Mutating a Helical Minibinder Against an EthD Domain-Containing Protein

Target, an EthD domain-containing protein from Alphaproteobacteria: MVKLTYIIFPRPDLDREEARRRWMEDHGALMEKHAATLRVARYVQTPHVADPLEEVMASARGIECRSPLGMAEIYWASREDLEFSFQDRDGRRAYRELVEDEKRFATATLSPWLGSEREVIAHGAGA

Starting binder, 65 residues: SFLRELLRELLLELIAVMLGFLSPDPAPEASGELAIYAGIDREQFHRLWDEVSAQFDEVERRLAQ

This is the structural model for those sequences.
């Protein structure tokens, strides 16, 4: 699988709960609507829920404790499926809708990256 | 065809640019190809996107005949 990962920061002019609702409910539904067209095999949202331990860990490393809205992970079964998704006219239209919807809740991301997971430790692997 | 592959590569770059519009540091300095888009506002970008898309679709249509 190929995975696109990115971390999302909320618009500063929105209530954080409203930004979370727009991202998780509205944008989640929009992604679900277009998943087949974009050949997306899996889509995962991890909302950031602040934990006091984060401040401790950041301070121990001498870094700023940042407060993103959350992390999104988008999976395609293959690089070919990812590339087909933008070569298809309906796929290009879906990408435009998704990116335009992001303006309703997000102001910035950290650098996105493409990669493949390496599962170092697995639980529940069958025989 | 060479024209199809050129347009496909342009689409790939435009997708990467579009996905970076929300980045506080869009990577216009990351490569020479991305630097071409650094001075383009979002409206100019969407016009370019539409034109490259239309040309790609036309080439695809001709190849399917």
């Amino acid at each position: 699988m190929v995975k696109l990962t990115y971390i999302i920061f909320p618009r500063p002019d929105l209530d954080r709960e409203e930004a979370r609702r727009r991202w998780m409910e509205d944008h989640g539904a929009l992604m679900e609507k277009h998943a087949a067209t974009l050949r997306v095999a899996r889509y995962v949202q991890t909302p950031h829920v602040a934990d006091p331990l984060e401040e401790v860990m950041a301070s121990a490393r001498g870094i700023e404790c940042r407060s993103p809205l959350g992390m999104a992970e988008i999976y395609w079964a293959s690089r070919e499926d990812l590339e087909f998704s933008f070569q298809d006219r309906d796929g290009r239209r879906a990408y435009r809708e998704l990116v335009e919807d992001e303006k309703r809740f997000a102001t910035a991301t950290l650098s996105p990256w493409l990669g493949s997971e390496r599962e170092v430790i697995a639980h529940g692997a069958g025989a | 065809s060479f024209l199809r592959e050129l347009l496909r590569e342009l689409l790939l770059e435009l997708i990467a640019v579009m996905l970076g519009f929300l980045s506080p540091d869009p990577a216009p300095e990351a490569s020479g190809e991305l630097a071409i888009y650094a001075g383009i506002d979002r409206e100019q970008f969407h016009r370019l996107w539409d034109e490259v898309s239309a040309q790609f679709d036309e080439v695809e249509r001709r190849l399917a005949q």

The site was a mostly helical surface where the target's hydrophobic F86, Y95 and V99 lay among the polar E83, Q87, R92 and R96. From helix 1 of the binder, L11, I15 and M18 covered the hydrophobic residues, while R4 hydrogen-bonded to target Q87 and R8 paired with target E83. From helix 3, D50 and D57 formed salt bridges with target R96 and R92, respectively, and F56 rested on target Q87.

All structures and binding changes described here were computed predictions, not measurements. Each step mutated the current lead, the best binder up to that point.

1. The first step evaluated D57Y, and this binder was predicted to bind more weakly than the starting design. The aspartate in helix 3 had paired with target R92. With tyrosine, the binder could not be placed reliably on the target, which suggested that a neutral ring was a poor substitute for a carboxylate beside this arginine.

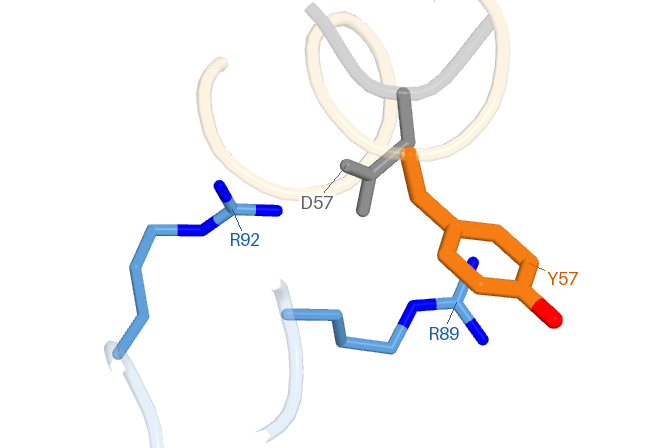
Binder mutation D57Y laid onto the earlier pose, with the old side chain in gray, the new one in orange, and target R89 and R92 in blue. Dashes in these pictures mark polar contacts in a single prediction; only those that persist from model to model count as bonds in the text.

2. Compared with the current lead, D57K was predicted to bind worse. It put a positive charge where aspartate had attracted target R92, and again no dependable binding geometry emerged. Repulsion may have contributed, but the loss of the negative charge was the simplest explanation covering both lysine and tyrosine.

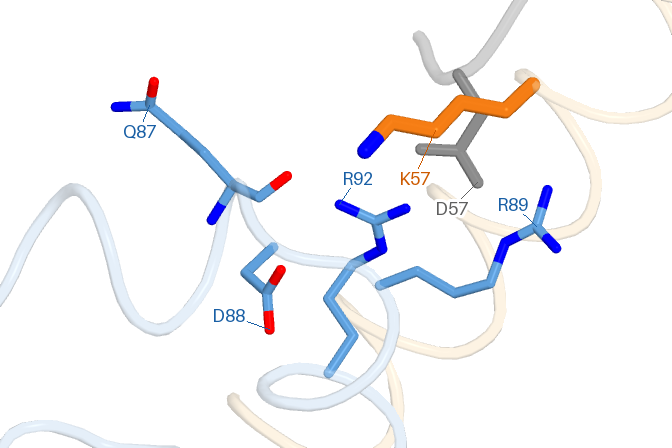
D57K laid onto the earlier pose, beside target Q87, D88, R89 and R92.

3. Following I15M, the modelled complex was about equally stable. Methionine lay against target F86 and Y95, just as isoleucine had. These aromatic rings apparently accepted either a branched or a flexible nonpolar chain from this part of helix 1. With nothing gained, I15 was kept.

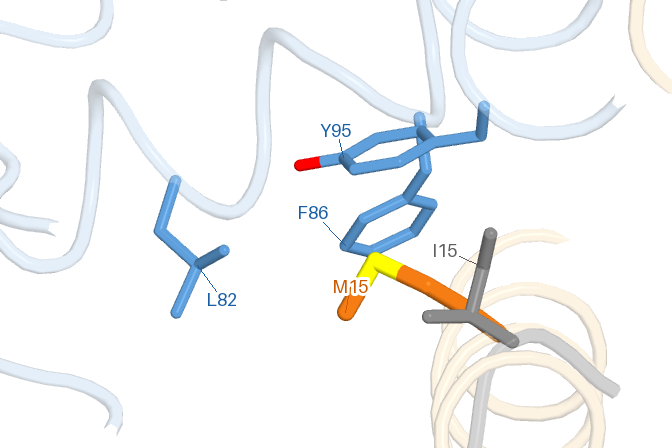
I15M with target L82, F86 and Y95.

4. The predicted consequence of F56Q was weakened binding. Phenylalanine in helix 3 had leaned on target Q87, whereas the glutamine variant had no well-defined placement. Although two glutamines can hydrogen-bond, the result suggested that nonpolar surface was more useful here than a polar match.

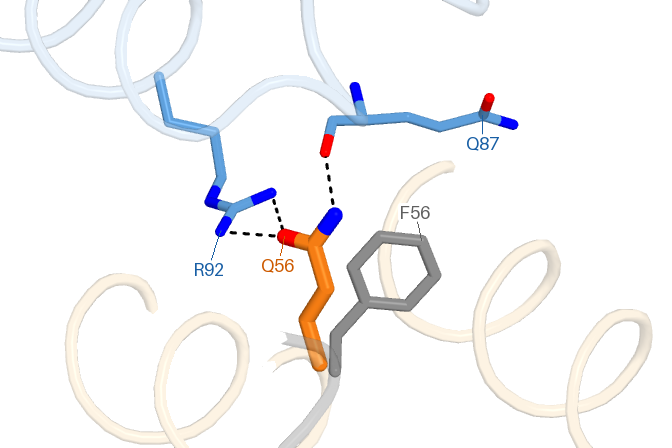
F56Q with target Q87 and R92.

5. When D50N was assessed, it was expected to bind less strongly than the current lead. The helix 3 aspartate had formed a salt bridge with target R96, and the variant's position on the target was uncertain. Asparagine keeps nearly the same shape while removing the charge, so the charge was probably what mattered.

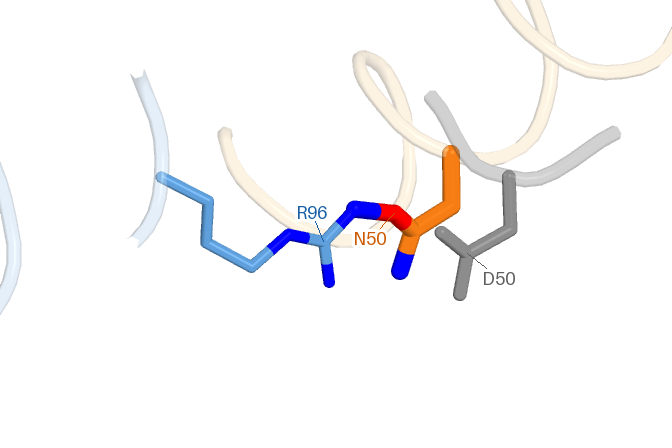
D50N with target R96.

6. F56I was highly favorable for predicted binding and became the current lead. Where phenylalanine had touched target Q87, isoleucine met target R92, and the binder shifted. On helix 1, L11, L14 and M18 gained contacts with target Q87, R92 and F86, respectively, while R4 and R8 gave up their links to target Q87 and E83. The smaller hydrophobic side chain may have let both helices settle into a better fit.

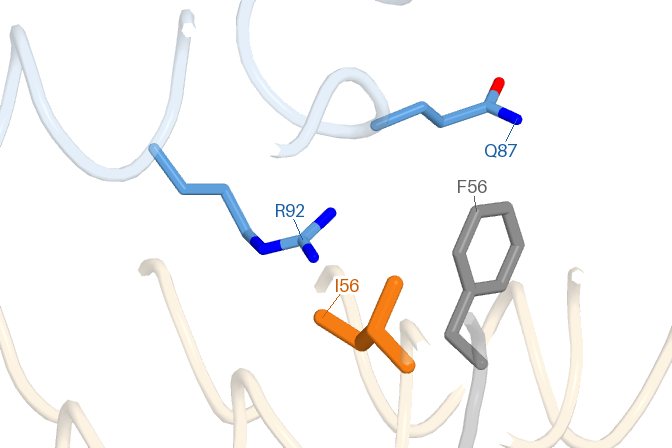
F56I with target Q87 and R92.

7. Evaluated next, L11T was predicted to bind more strongly and was carried forward with F56I. Threonine kept leucine's contacts with target F86 and Q87 and added E83. As the binder moved again, R8 regained its salt bridge to target E83, I15 reached the same residue and L14 met target F86, although F21 parted from target K103 and L22 from target V99. A small, partly polar residue plausibly suited this border between aromatic and polar surface.

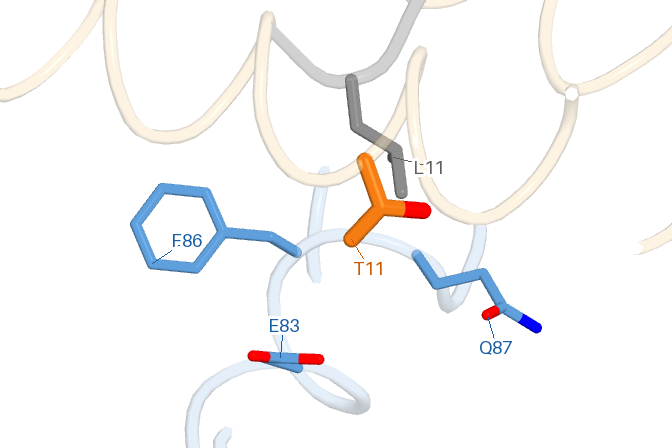
L11T with target E83, F86 and Q87.

8. Against the current lead, L14W was computed to bind worse. Like leucine, tryptophan reached from helix 1 to target F86 and R92, and it added contact with Y95 and a hydrogen bond to the F86 backbone. However, the binder shifted, regaining contacts through F21 and L22 while R8, T11 and I15 all left target E83. The large ring seemed to win local contacts at the expense of the overall fit.

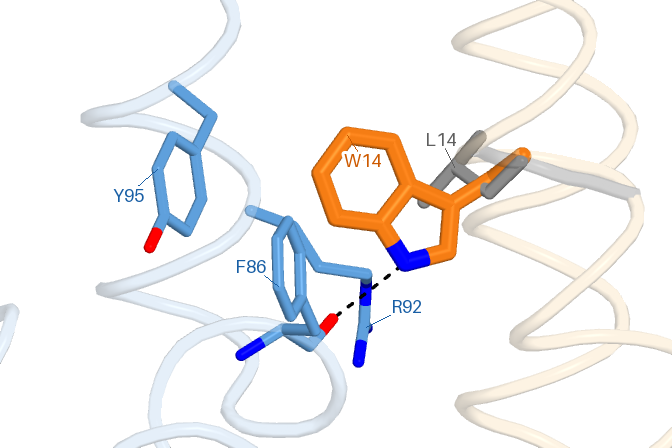
L14W with target F86, R92 and Y95, the old binder laid onto the new pose.

9. After L14I, the predicted stability of the complex was about the same, and L14 stayed. Isoleucine preserved the contacts with target F86 and R92, as might be expected of a leucine isomer. Changes elsewhere appeared to balance out: binder T11 and F21 gained hydrogen bonds to the target, while T11, I15 and M18 each lost some packing.

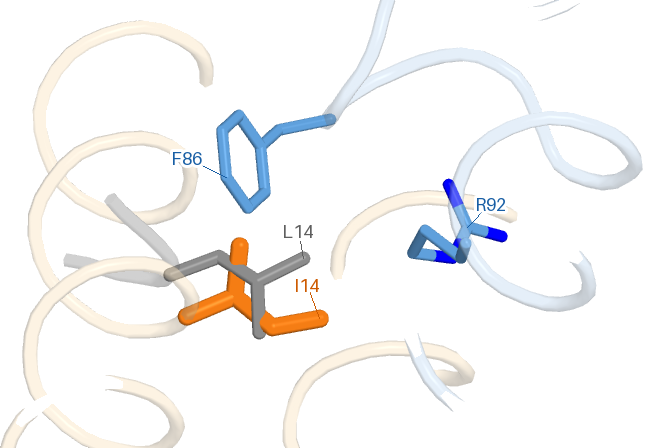
L14I with target F86 and R92.

10. I56L preserved predicted binding, so the current lead kept I56. Leucine sat against target R92 as isoleucine had. Binder D57 gained a salt bridge to target R89, but S53 lost its hydrogen bond to target R92 and R8 approached the like-charged target R79. The exact branching at position 56 seemed to matter little.

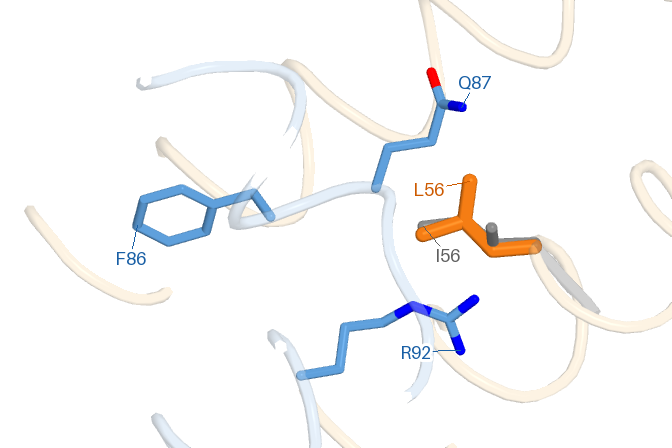
I56L with target F86, Q87 and R92.

11. Assessed against the target, D50L was predicted to bind far less strongly than the current lead. Leucine could not reproduce the salt bridge to target R96, and no trustworthy arrangement of the complex was found. Together with D50N, this pointed to a need for negative charge at position 50.

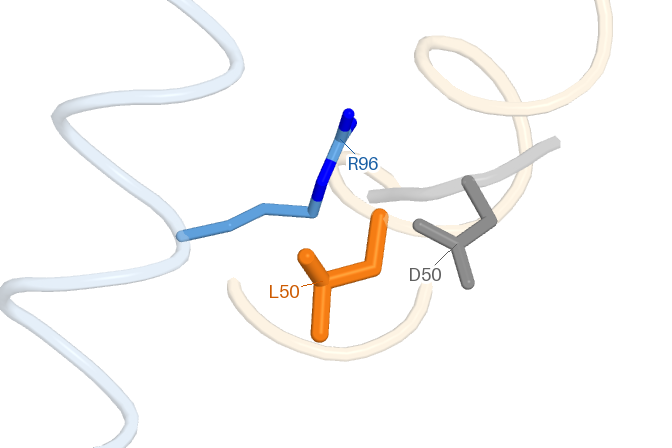
D50L with target R96.

12. I15Y was highly unfavorable for modelled binding. Isoleucine had touched target E83 and F86, but tyrosine kept only F86, and binder R8 lost its salt bridge to target E83. New contacts elsewhere, including a salt bridge from binder R42 to target E100, did not compensate. Since methionine had been tolerated in the starting design, the bulk or hydroxyl of the rigid ring was the likely difficulty.

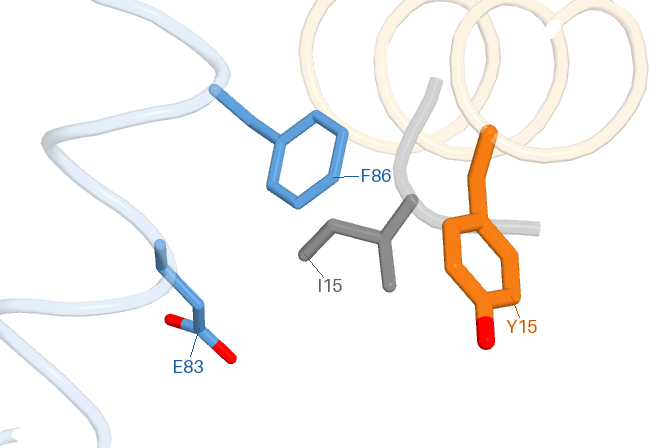
I15Y with target E83 and F86.

13. This step evaluated L14Y, which was predicted to bind far more weakly than the current lead. Tyrosine retained leucine's contacts with target F86 and R92 and hydrogen-bonded to the R92 backbone. As with tryptophan, though, the binder moved and its R8, T11 and I15 separated from target E83. Both aromatic residues appeared too bulky for a place that suited leucine and isoleucine.

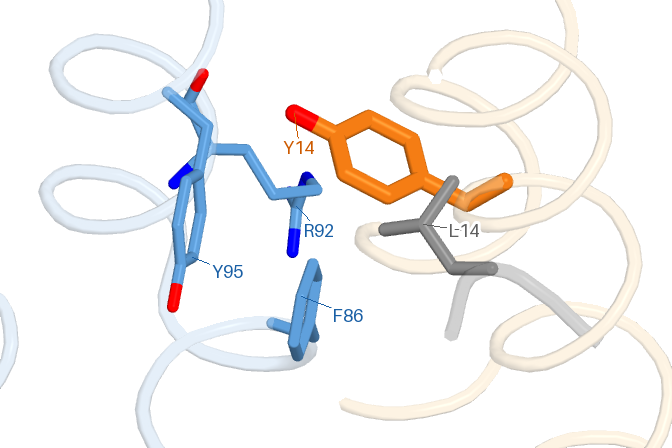
L14Y with target F86, R92 and Y95.

14. Relative to the current lead, L19R was expected to bind far worse. The helix 1 leucine had rested on P112 in a target loop, whereas arginine found no lasting partner. The binder shifted, costing R8 its salt bridge and T11 its contacts with target E83 and Q87. The nonpolar contact with proline may therefore have helped to orient the whole helix.

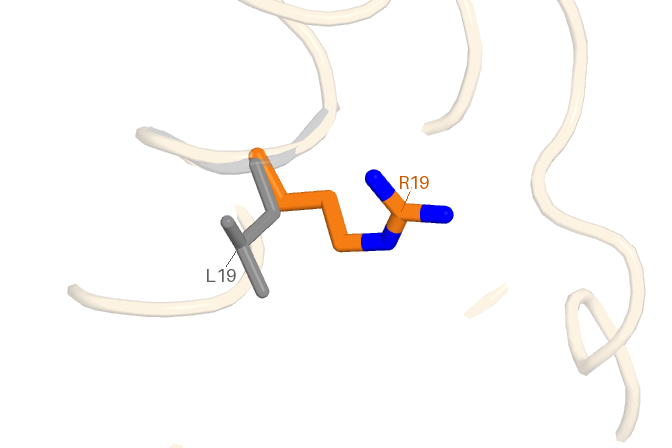
L19R, with the old binder laid onto the new pose and no target residue near enough to draw.

15. Following I56D, the modelled complex was far less stable. Isoleucine had lain against target R92, and although aspartate might have paired with that arginine, the variant could not be positioned with any certainty. As with glutamine earlier, the likely cause was the loss of nonpolar packing, which an arginine's long side chain can also accept.

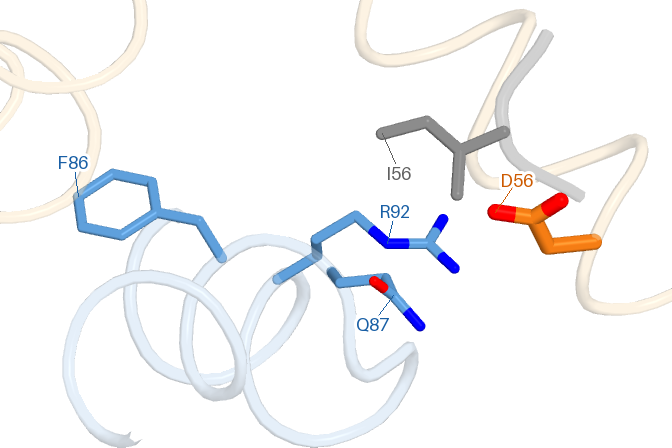
I56D laid onto the earlier pose, beside target F86, Q87 and R92.

16. The computed consequence of M18Q was greatly weakened binding. Methionine had stretched from helix 1 across target F86, Y95 and V99, the hydrophobic center of the site. Glutamine is similar in length, but gave no reliable complex, probably because its amide would be costly to bury among those side chains.

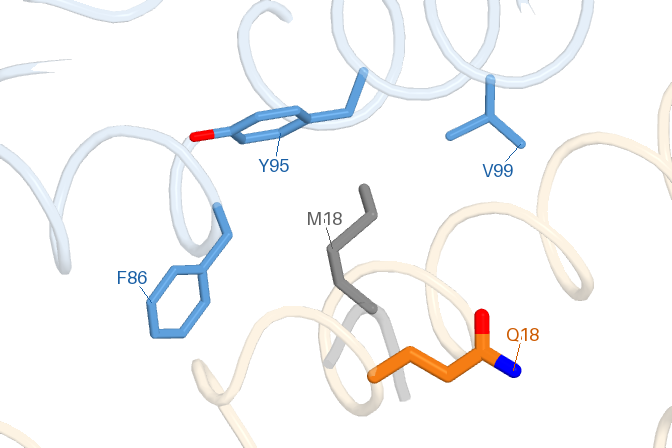
M18Q with target F86, Y95 and V99.

17. When T11Y was assessed, its predicted binding fell far below that of the current lead. Tyrosine still touched target F86 and Q87 but no longer E83. Binder L7, R8 and L14 also lost their respective contacts with target Q87, E83 and F86. Threonine had outperformed both leucine and tyrosine, which suggested that this position favored a small side chain.

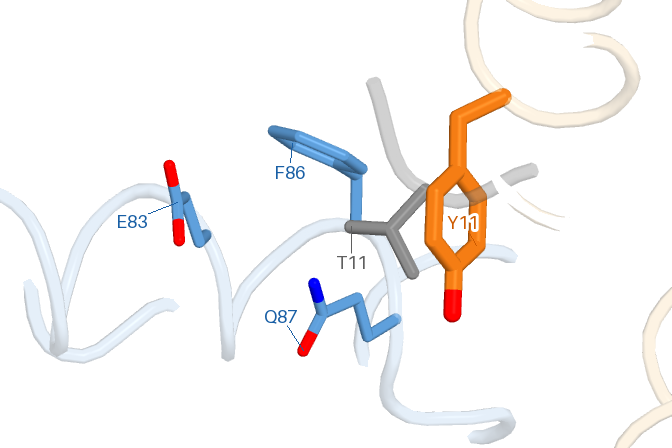
T11Y with target E83, F86 and Q87.

18. L6R was favorable for predicted binding and joined F56I and L11T in the current lead. Neither leucine nor arginine at this helix 1 position made a persistent contact with the target. Binder T11 gained a hydrogen bond to target Q87, and F21 gained packing and a backbone hydrogen bond with target K103, while some packing on target E83, F86 and P112 was lost. Similar gains had accompanied L14I without benefit, so the contacts did not explain the improvement.

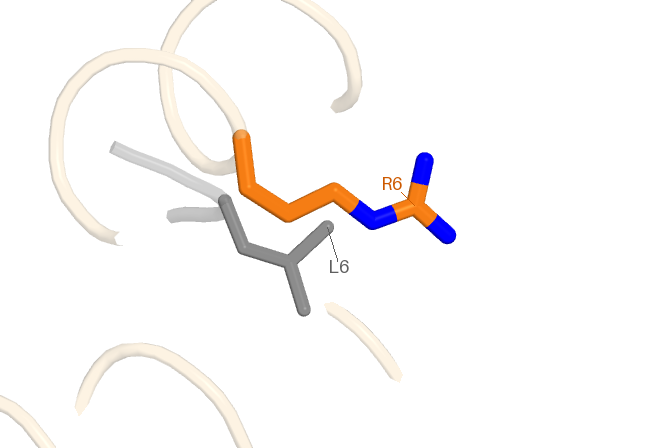
L6R, with no target residue near enough to draw.

19. On evaluation, F21Y was predicted to bind about as strongly as the current lead, and F21 was retained. Both rings reached from helix 1 to target V99 and K103, and the backbone hydrogen bond to K103 persisted. The added hydroxyl seemed to be accommodated without contributing anything.

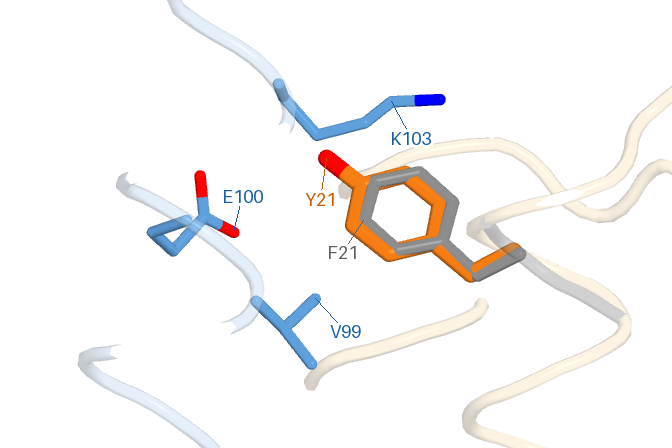
F21Y with target V99, E100 and K103.

The best design combined L6R, L11T and F56I and was predicted to bind far better than the starting binder, with a confidently modelled interface.

Final binder: SFLRERLRELTLELIAVMLGFLSPDPAPEASGELAIYAGIDREQFHRLWDEVSAQIDEVERRLAQ

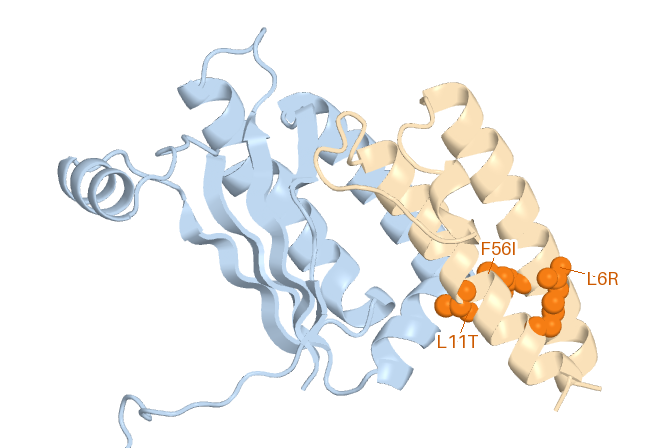
The final complex, with the target in pale blue, the binder in pale orange and the side chains changed by L6R, L11T and F56I as orange spheres.

For this target, the predictions favored a hydrophobic face on helix 1, with L14, I15 and M18 covering target F86 and its neighbors and L19 resting on target P112. Positions 14 and 15 did best with medium-sized, nonaromatic chains, position 21 accepted phenylalanine or tyrosine, and position 11 preferred the small threonine beside target E83 and Q87. Arginine was favored at position 6 for reasons that remained unclear.

On helix 3, the predictions favored acidic residues at positions 50 and 57, facing target R96 and the R89 and R92 pair, with isoleucine or leucine at position 56. Binder H46, W49 and S53 also lined the interface but were not varied. The changes to avoid, as judged by predicted binding, were removing either negative charge, placing polar or charged residues at 18, 19 or 56, and introducing aromatic rings at 11, 14 or 15, even where a ring made new contacts of its own.